Designing a minibinder for a WYL domain-containing protein

Our target is a WYL domain-containing protein from Paenibacillus.

Target sequence: MQIQIGQRIEIVYQDRSGKITQRIIDVNGIRNGRIRATCLRNGAPRVFLYNNILAWQPVNKGGAIA

Starting minibinder: SKEAKELFKKIVIGIRNLLRNPSDEKYKKIIKDLEELFKLLEKLVKDNKKLDKELKRYKKEFDEHKDKGYGKSMLPFARILSFIYDLIKEILQ

The two are predicted to dock like this:
């Protein structure tokens, strides 16, 4: 089960400071352990480190995984 | 308080390991560690009525989800960790 480009997912993420946040993102690109995404809350682009994602699931598919 | 910080770090590492290579043993370990962390935090916030009330609310959420297994979702536990991170920062700083 893997995150794929074009997915909308909910993630829980730990940033460099150790802070843990939850957000919904649209995955735009995946390269070298980095995920380029758009945060749905504010429309802002962000880069997430794959290894710092603590949990994720698809939005609107209830466990359907690409 | 140092015990709470160390246990929190262990739980985060455990969740990363569970996500990468799932097993019932890893899940049960995480649940046990979270239970211990709640006990430590309850002692630390005992005299702060606002934080005590919030901690009890998250404890109730944890109890509702802990028996469902990792196959359903780890998102509720990860949300609890977000709260716990903020709580530890507040009470240790």
């Amino acid at each position: 089960m893997q995150i794929q480009i074009g997915q909308r997912i909910e993630i829980v993420y730990q940033d460099r400071s150790g802070k843990i946040t939850q957000r919904i993102i649209d995955v735009n690109g995946i390269r070298n352990g980095r995920i380029r995404a758009t945060c749905l809350r504010n429309g802002a682009p962000r880069v997430f480190l794959y290894n710092n994602i603590l949990a994720w699931q698809p939005v609107n598919k209830g466990g359907a995984i690409a | 308080s140092k015990e709470a910080k160390e246990l929190f770090k262990k739980i985060v590492i455990g969740i990363r390991n569970l996500l990468r290579n799932p097993s019932d043993e890893k899940y049960k370990k995480i649940i046990k560690d979270l239970e211990e962390l709640f006990k430590l935090l309850e002692k630390l916030v005992k005299d702060n009525k606002k934080l005590d009330k919030e901690l009890k609310r998250y404890k109730k959420e944890f109890d509702e989800h802990k028996d469902k297994g990792y196959g359903k979702s780890m998102l509720p536990f990860a949300r609890i960790l977000s709260f716990i991170y903020d709580l530890i920062k507040e009470i240790l700083q």

Every verdict on binding here, like every structure, comes from computation rather than measurement.

We begin with two mutations in the binder's fourth helix, R79S and Y85K. Arg79 forms a salt bridge with target Glu10 and rests against Gln22, while Tyr85 lies over target Gly18 and Lys19. Together they are predicted to destabilize the complex, so we keep the starting design. The variant has no reliable placement on the target. Losing the charge pair or the aromatic ring could be responsible, but we cannot separate the two.

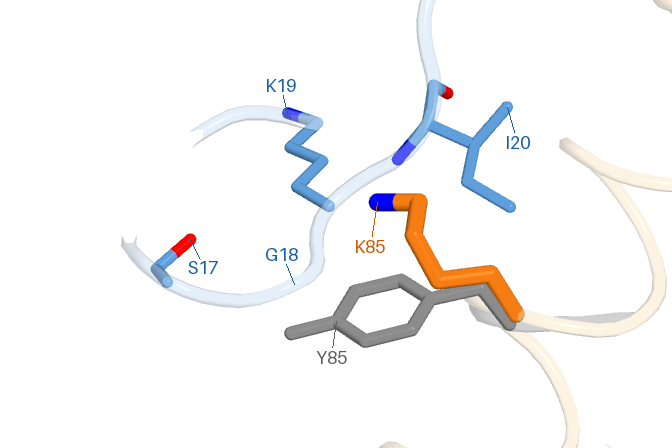
Y85K, laid onto the earlier design's pose near target Ser17, Gly18, Lys19 and Ile20, with the old side chain gray, the new one orange and target residues blue. The close-ups each come from a single predicted structure, whose polar contacts are dashed; the description keeps to bonds found in a majority of the models.

Round two tries F8N in the first helix, where Phe8 leans on target Ile20. Predicted stability hardly moves, and Phe8 stays. The asparagine only grazes Ile20, but binder Tyr85 now reaches that residue, which may make up for the missing ring.

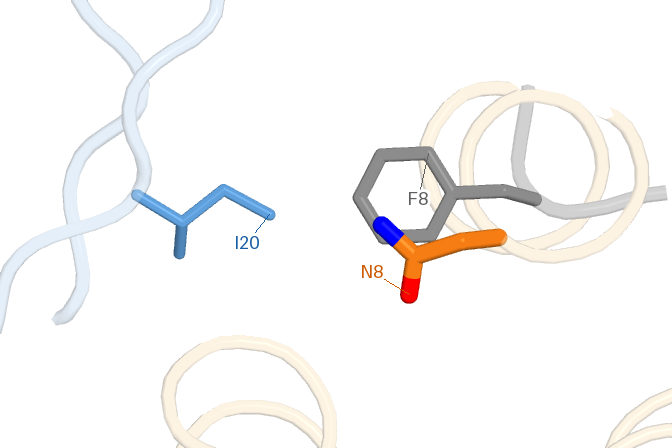
F8N beside target Ile20.

Further along that helix comes R16Y. Arg16 hydrogen bonds to target Gln14, Asn52 and the backbone of Asn51, and lies against Leu54. The mutation is predicted to destabilize the complex, and we drop it. No dependable binding arrangement emerges. A rigid ring probably cannot reach these polar partners as a long, flexible, charged side chain can.

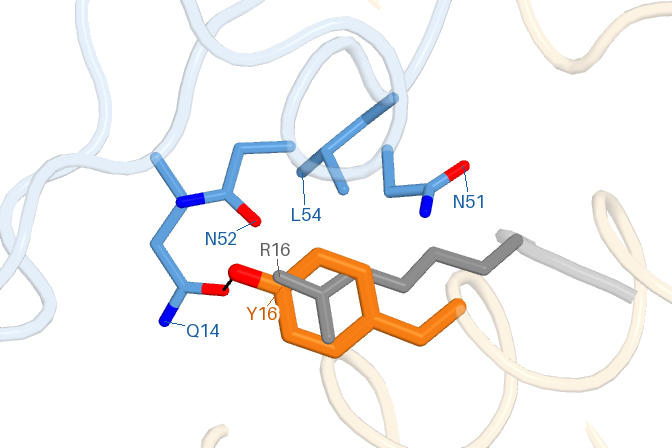
R16Y among target Gln14, Asn51, Asn52 and Leu54.

Round four makes R20K, at a first-helix position with no lasting target contact. The complex is predicted to be about as stable as before, so we keep arginine. Lysine finds no partner either, as we might expect when one positive residue replaces another outside the interface.

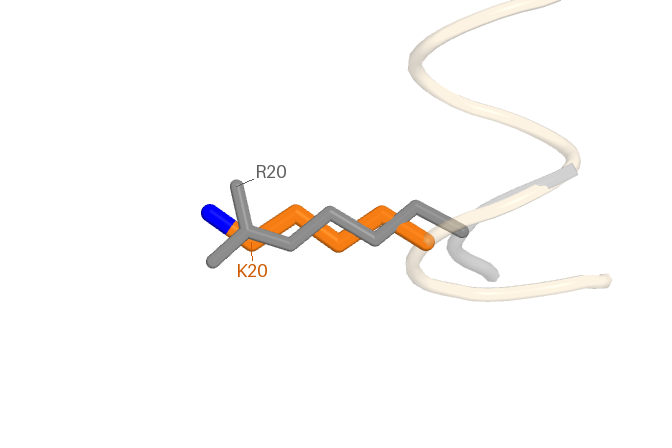
R20K, with no target residue close enough to draw.

Now take S82A, in the fourth helix. Ser82 touches target Ile20 and hydrogen bonds to its backbone. This mutation is predicted to stabilize the complex, and it gives us the best design so far. Alanine keeps the packing without the hydrogen bond, while binder Val12 loses contact with target Leu54. Perhaps that bond does not repay the cost of taking a hydroxyl out of water. Alanine also favors a helix more than serine does.

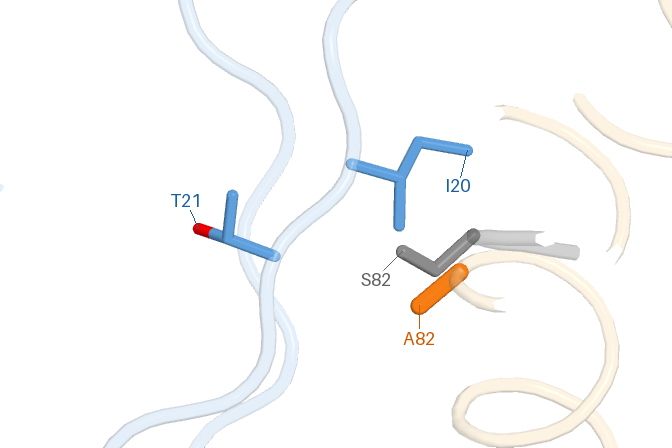
S82A next to target Ile20 and Thr21.

With Ala82 in place, we try F8W, enlarging the first-helix ring that touches target Ile20. The prediction is a destabilized complex, so Phe8 remains. The binder no longer settles convincingly on the target. Since the smaller asparagine is tolerated here, excess bulk is a plausible cause.

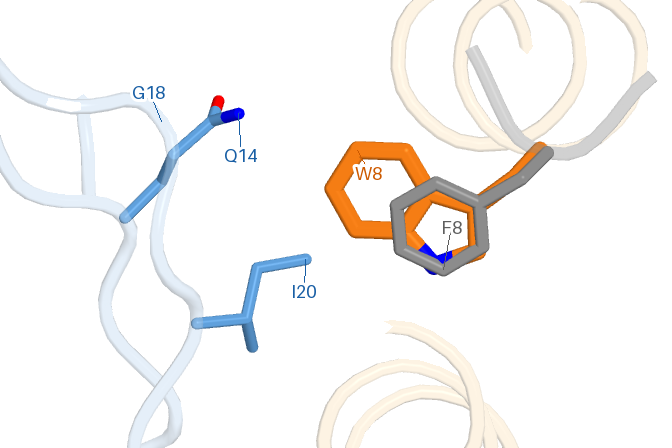
F8W with target Gln14, Gly18 and Ile20.

Round seven is A82F, replacing the fourth-helix methyl group that meets target Ile20. It is predicted to destabilize the complex, and we retain alanine. The variant's position is too uncertain for us to read contacts. The helix probably passes so close to the target strand here that a ring has no room.

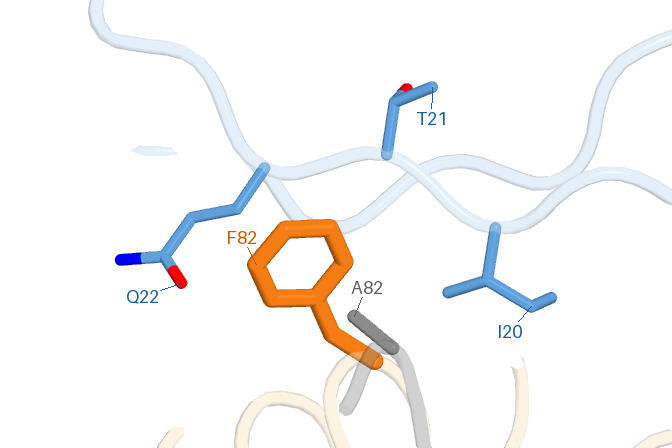
A82F alongside target Ile20, Thr21 and Gln22.

One helical turn earlier, we try A78S. Binder Ala78 sits against target Val12. Serine here is predicted to destabilize the complex and is set aside. We get no trustworthy structure of the pair, but a hydroxyl facing valine would likely give up water without finding a hydrogen bond in return.

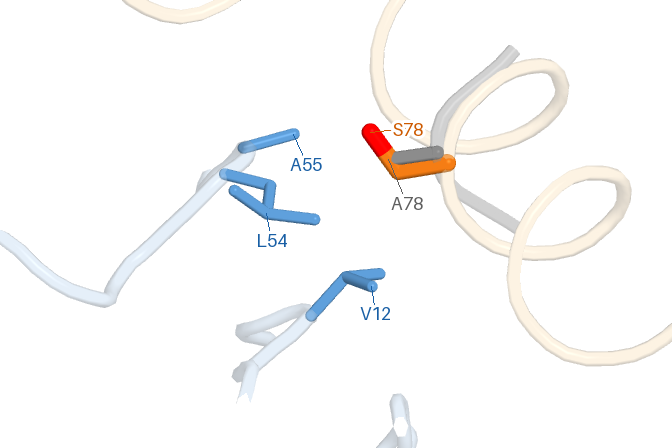
A78S near target Val12, Leu54 and Ala55.

Round nine stays at that position with A78L, offering target Val12 a larger nonpolar neighbor than alanine. This is predicted to destabilize the complex severely, and Ala78 stays. Again the binder cannot be placed with confidence. Taken together, the two substitutions suggest a tight spot that needs something both small and nonpolar.

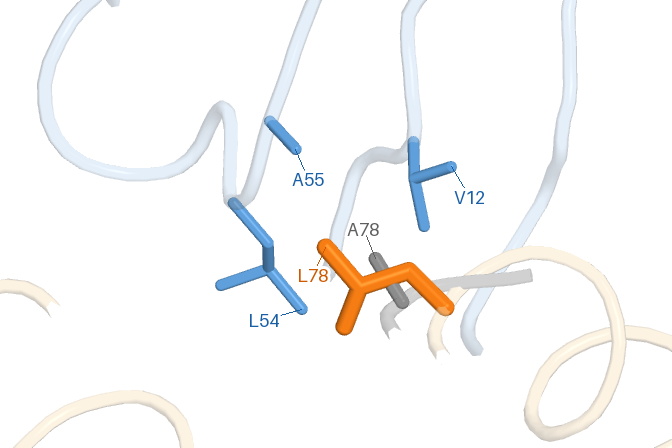
A78L near target Val12, Leu54 and Ala55.

Round ten pairs I15F in the first helix with R79L in the fourth. In the best design so far, Ile15 only brushes target Leu54, while Arg79 has its salt bridge to target Glu10 and its contact with Gln22. The pair is predicted to stabilize the complex greatly, and we carry both forward.

Phe15 now rests on Leu54, and Leu79 on target Val12 and Gln22. Binder Leu75 also reaches target Val12, binder Leu19 shifts from target Leu54 to Ile53 and Trp56, and binder Arg16 loses its bond to target Asn52. Broader hydrophobic coverage of the target's strands seems to outweigh the lost polar contacts, though this round cannot credit either mutation alone.

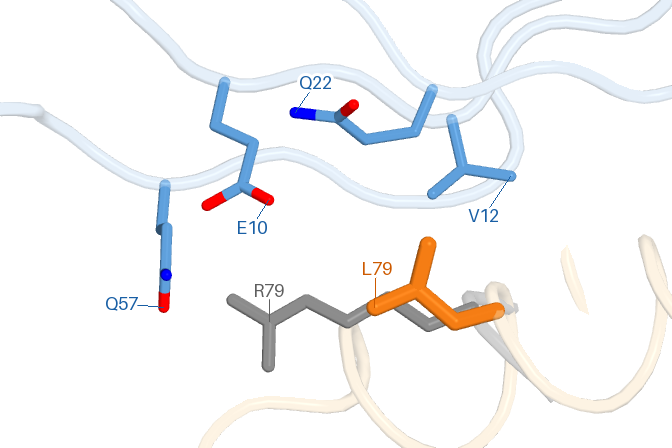
R79L with target Glu10, Val12, Gln22 and Gln57.

Next is K72G, in a binder loop where Lys72 has no regular target partner. We see essentially no change in predicted stability, and keep lysine. Glycine makes no persistent contact either, so this side chain appears to matter little to the interface.

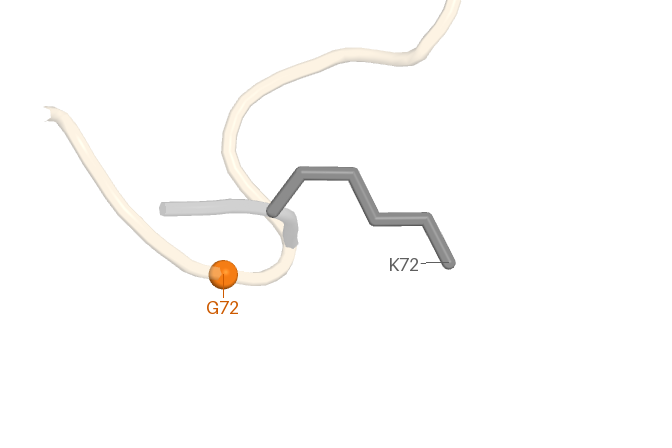
K72G, with no target residue within drawing distance.

Round twelve brings R16T. At this stage, Arg16 reaches from the first helix to hydrogen bond with target Gln14 and the Asn51 backbone, and it lies along Leu54. The mutation is predicted to destabilize the complex sharply, and we discard it. Threonine makes neither bond and scarcely reaches Leu54. Among other shifts, binder Leu19 slips from target Ile53 and Trp56 back to Leu54. Threonine is probably too short to span the gap to the polar groups.

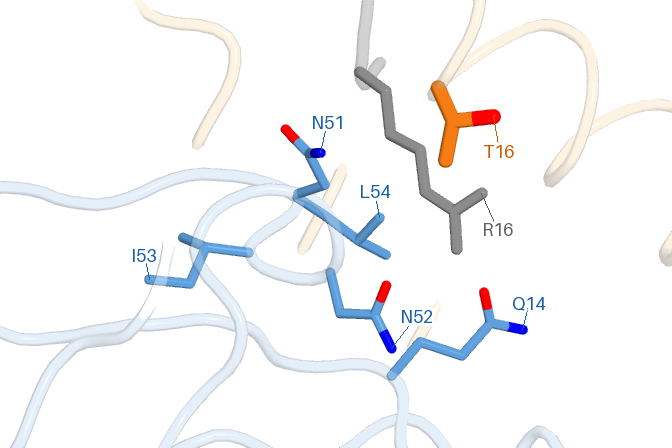
R16T facing target Gln14, Asn51, Asn52, Ile53 and Leu54.

Then comes R16K, replacing the same arginine, with its bonds to target Gln14 and Asn51 and its contact with Leu54. Lysine is predicted to stabilize the complex, and it joins the best design so far. It hydrogen bonds to target Gln14 and Asn52 and lies against Asn52 and Leu54, while binder Leu19 adds target Tyr50. Lysine keeps the charge and flexible reach that tyrosine and threonine lack, and its compact tip may fit better than arginine's.

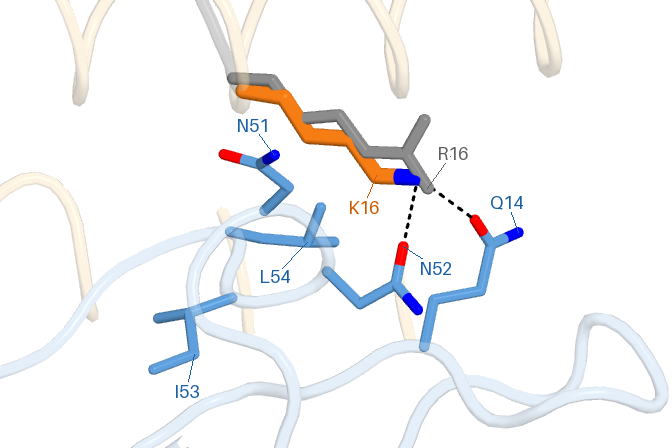
R16K facing target Gln14, Asn51, Asn52, Ile53 and Leu54.

Round fourteen combines L19P and Y85R. Leu19, in the first helix, touches target Tyr50, Ile53 and Trp56, and Tyr85, in the fourth, covers target Gly18 and Lys19. The combination is predicted to destabilize the complex, so neither is kept. Pro19 just skims Tyr50. Arg85 hydrogen bonds to the backbone of target Ser17 and Gly18 and touches Gly18, Lys19 and Ile20. Proline is the natural suspect, since it sheds packing and tends to disrupt helices, but its effect is not isolated.

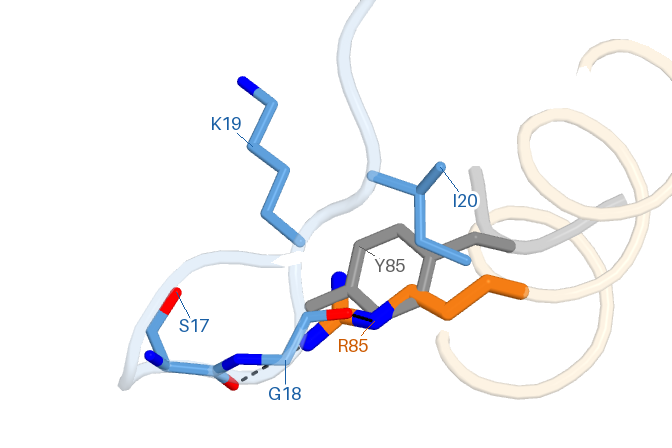
Y85R beside target Ser17, Gly18, Lys19 and Ile20.

Now consider F15V, which shrinks a first-helix side chain resting on target Leu54. The complex comes out with much the same predicted stability, and we continue with Phe15. Valine still meets Leu54, and binder Ala78 and Leu81 now touch it too, although binder Leu75 loses target Trp56. The ring therefore seems dispensable, which hints, without proving, that Leu79 matters more in round ten.

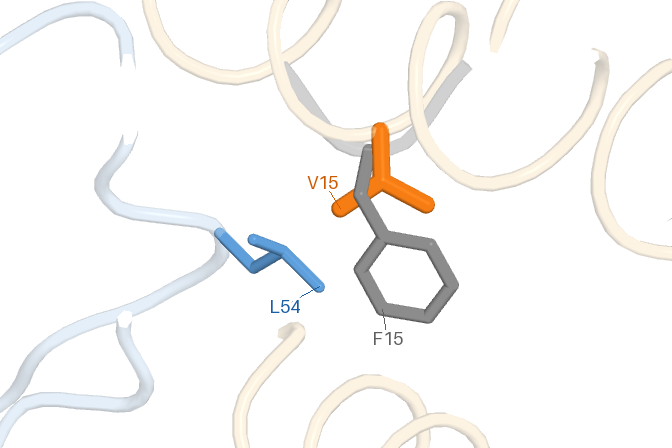
F15V beside target Leu54.

Round sixteen reverses a charge with E36K, in the second helix, where Glu36 does not steadily engage the target. The predicted effect is neutral, and glutamate stays. Lysine also remains clear of the target, presumably too distant for its charge to count.

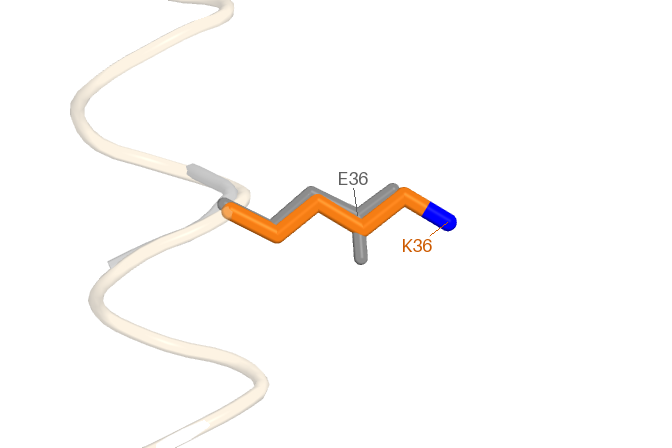
E36K, with no target residue near enough to show.

In round seventeen we make F8L and M74Q together. Phe8, in the first helix, leans on target Ile20, and Met74, in the fourth, lightly brushes target Ala55. These mutations are predicted to destabilize the complex, and both are dropped. Leu8 has no lasting target contact, and Gln74 stays at the edge of Ala55. Binder Leu75 gains target Ile11 and binder Tyr85 gains target Ile20, apparently without offsetting the cost. This pair alone cannot tell us which mutation is responsible.

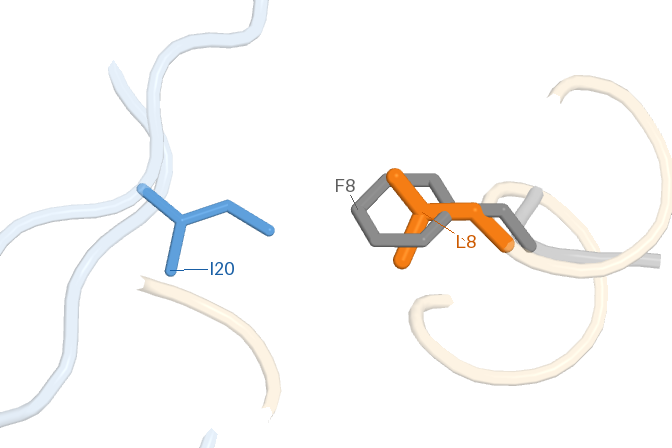
F8L beside target Ile20.

Round eighteen tests M74Q by itself, at that same glancing contact with target Ala55. It is predicted to destabilize the complex, so methionine stays. Glutamine likewise only grazes Ala55, and binder Leu19 loses target Tyr50. The local contacts do not explain the result, but we learn that F8L need not be the cause in the previous round.

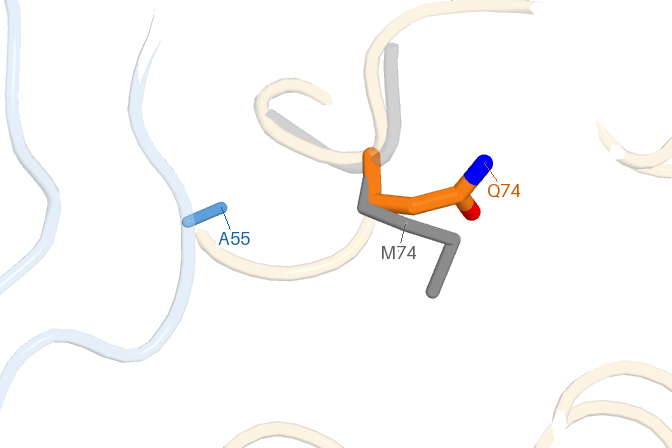
M74Q beside target Ala55.

The best design overall is the one from round thirteen, carrying I15F, R16K, R79L and S82A. Its interface is modelled with confidence, and its complex is predicted to be far more stable than the one we start with.

Final sequence: SKEAKELFKKIVIGFKNLLRNPSDEKYKKIIKDLEELFKLLEKLVKDNKKLDKELKRYKKEFDEHKDKGYGKSMLPFALILAFIYDLIKEILQ

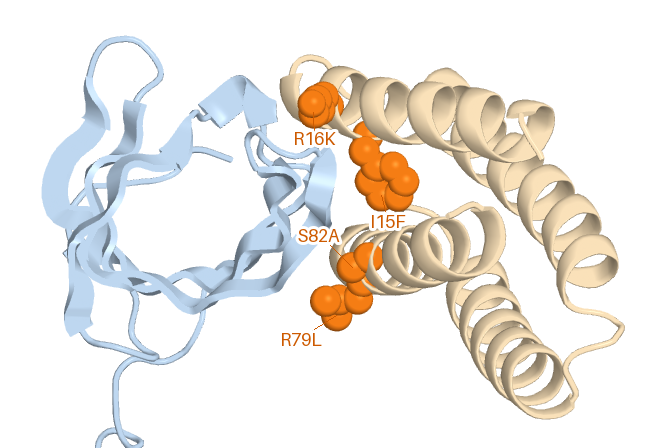
The whole final complex, with the target pale blue, the binder pale orange and the side chains that differ from the start as orange spheres.

So what does this target want? The predictions favor a largely hydrophobic face, built from two helices and laid across its strands. From the binder's first helix, Phe8 meets target Ile20, Val12 and Phe15 meet target Leu54, and Leu19 covers target Tyr50, Ile53 and Trp56. Valine serves about as well at position 15. From the fourth helix, Leu75 and Leu79 gather around target Val12, and Tyr85 covers target Gly18 and Lys19. At binder positions 78 and 82, facing target Val12 and Ile20, alanine is favored over both serine and the bulky residues tried.

The favored polar anchor is a long, flexible, positive side chain at binder position 16, preferably lysine, reaching target Gln14 and Asn52. Binder Ser73 adds a modelled hydrogen bond to target Gln57, though no round tests it. The predictions discourage threonine or tyrosine at 16, tryptophan at 8 and glutamine at 74, and, less certainly, proline at 19. Changes away from the interface, at binder positions 20, 36 and 72, bring no predicted gain.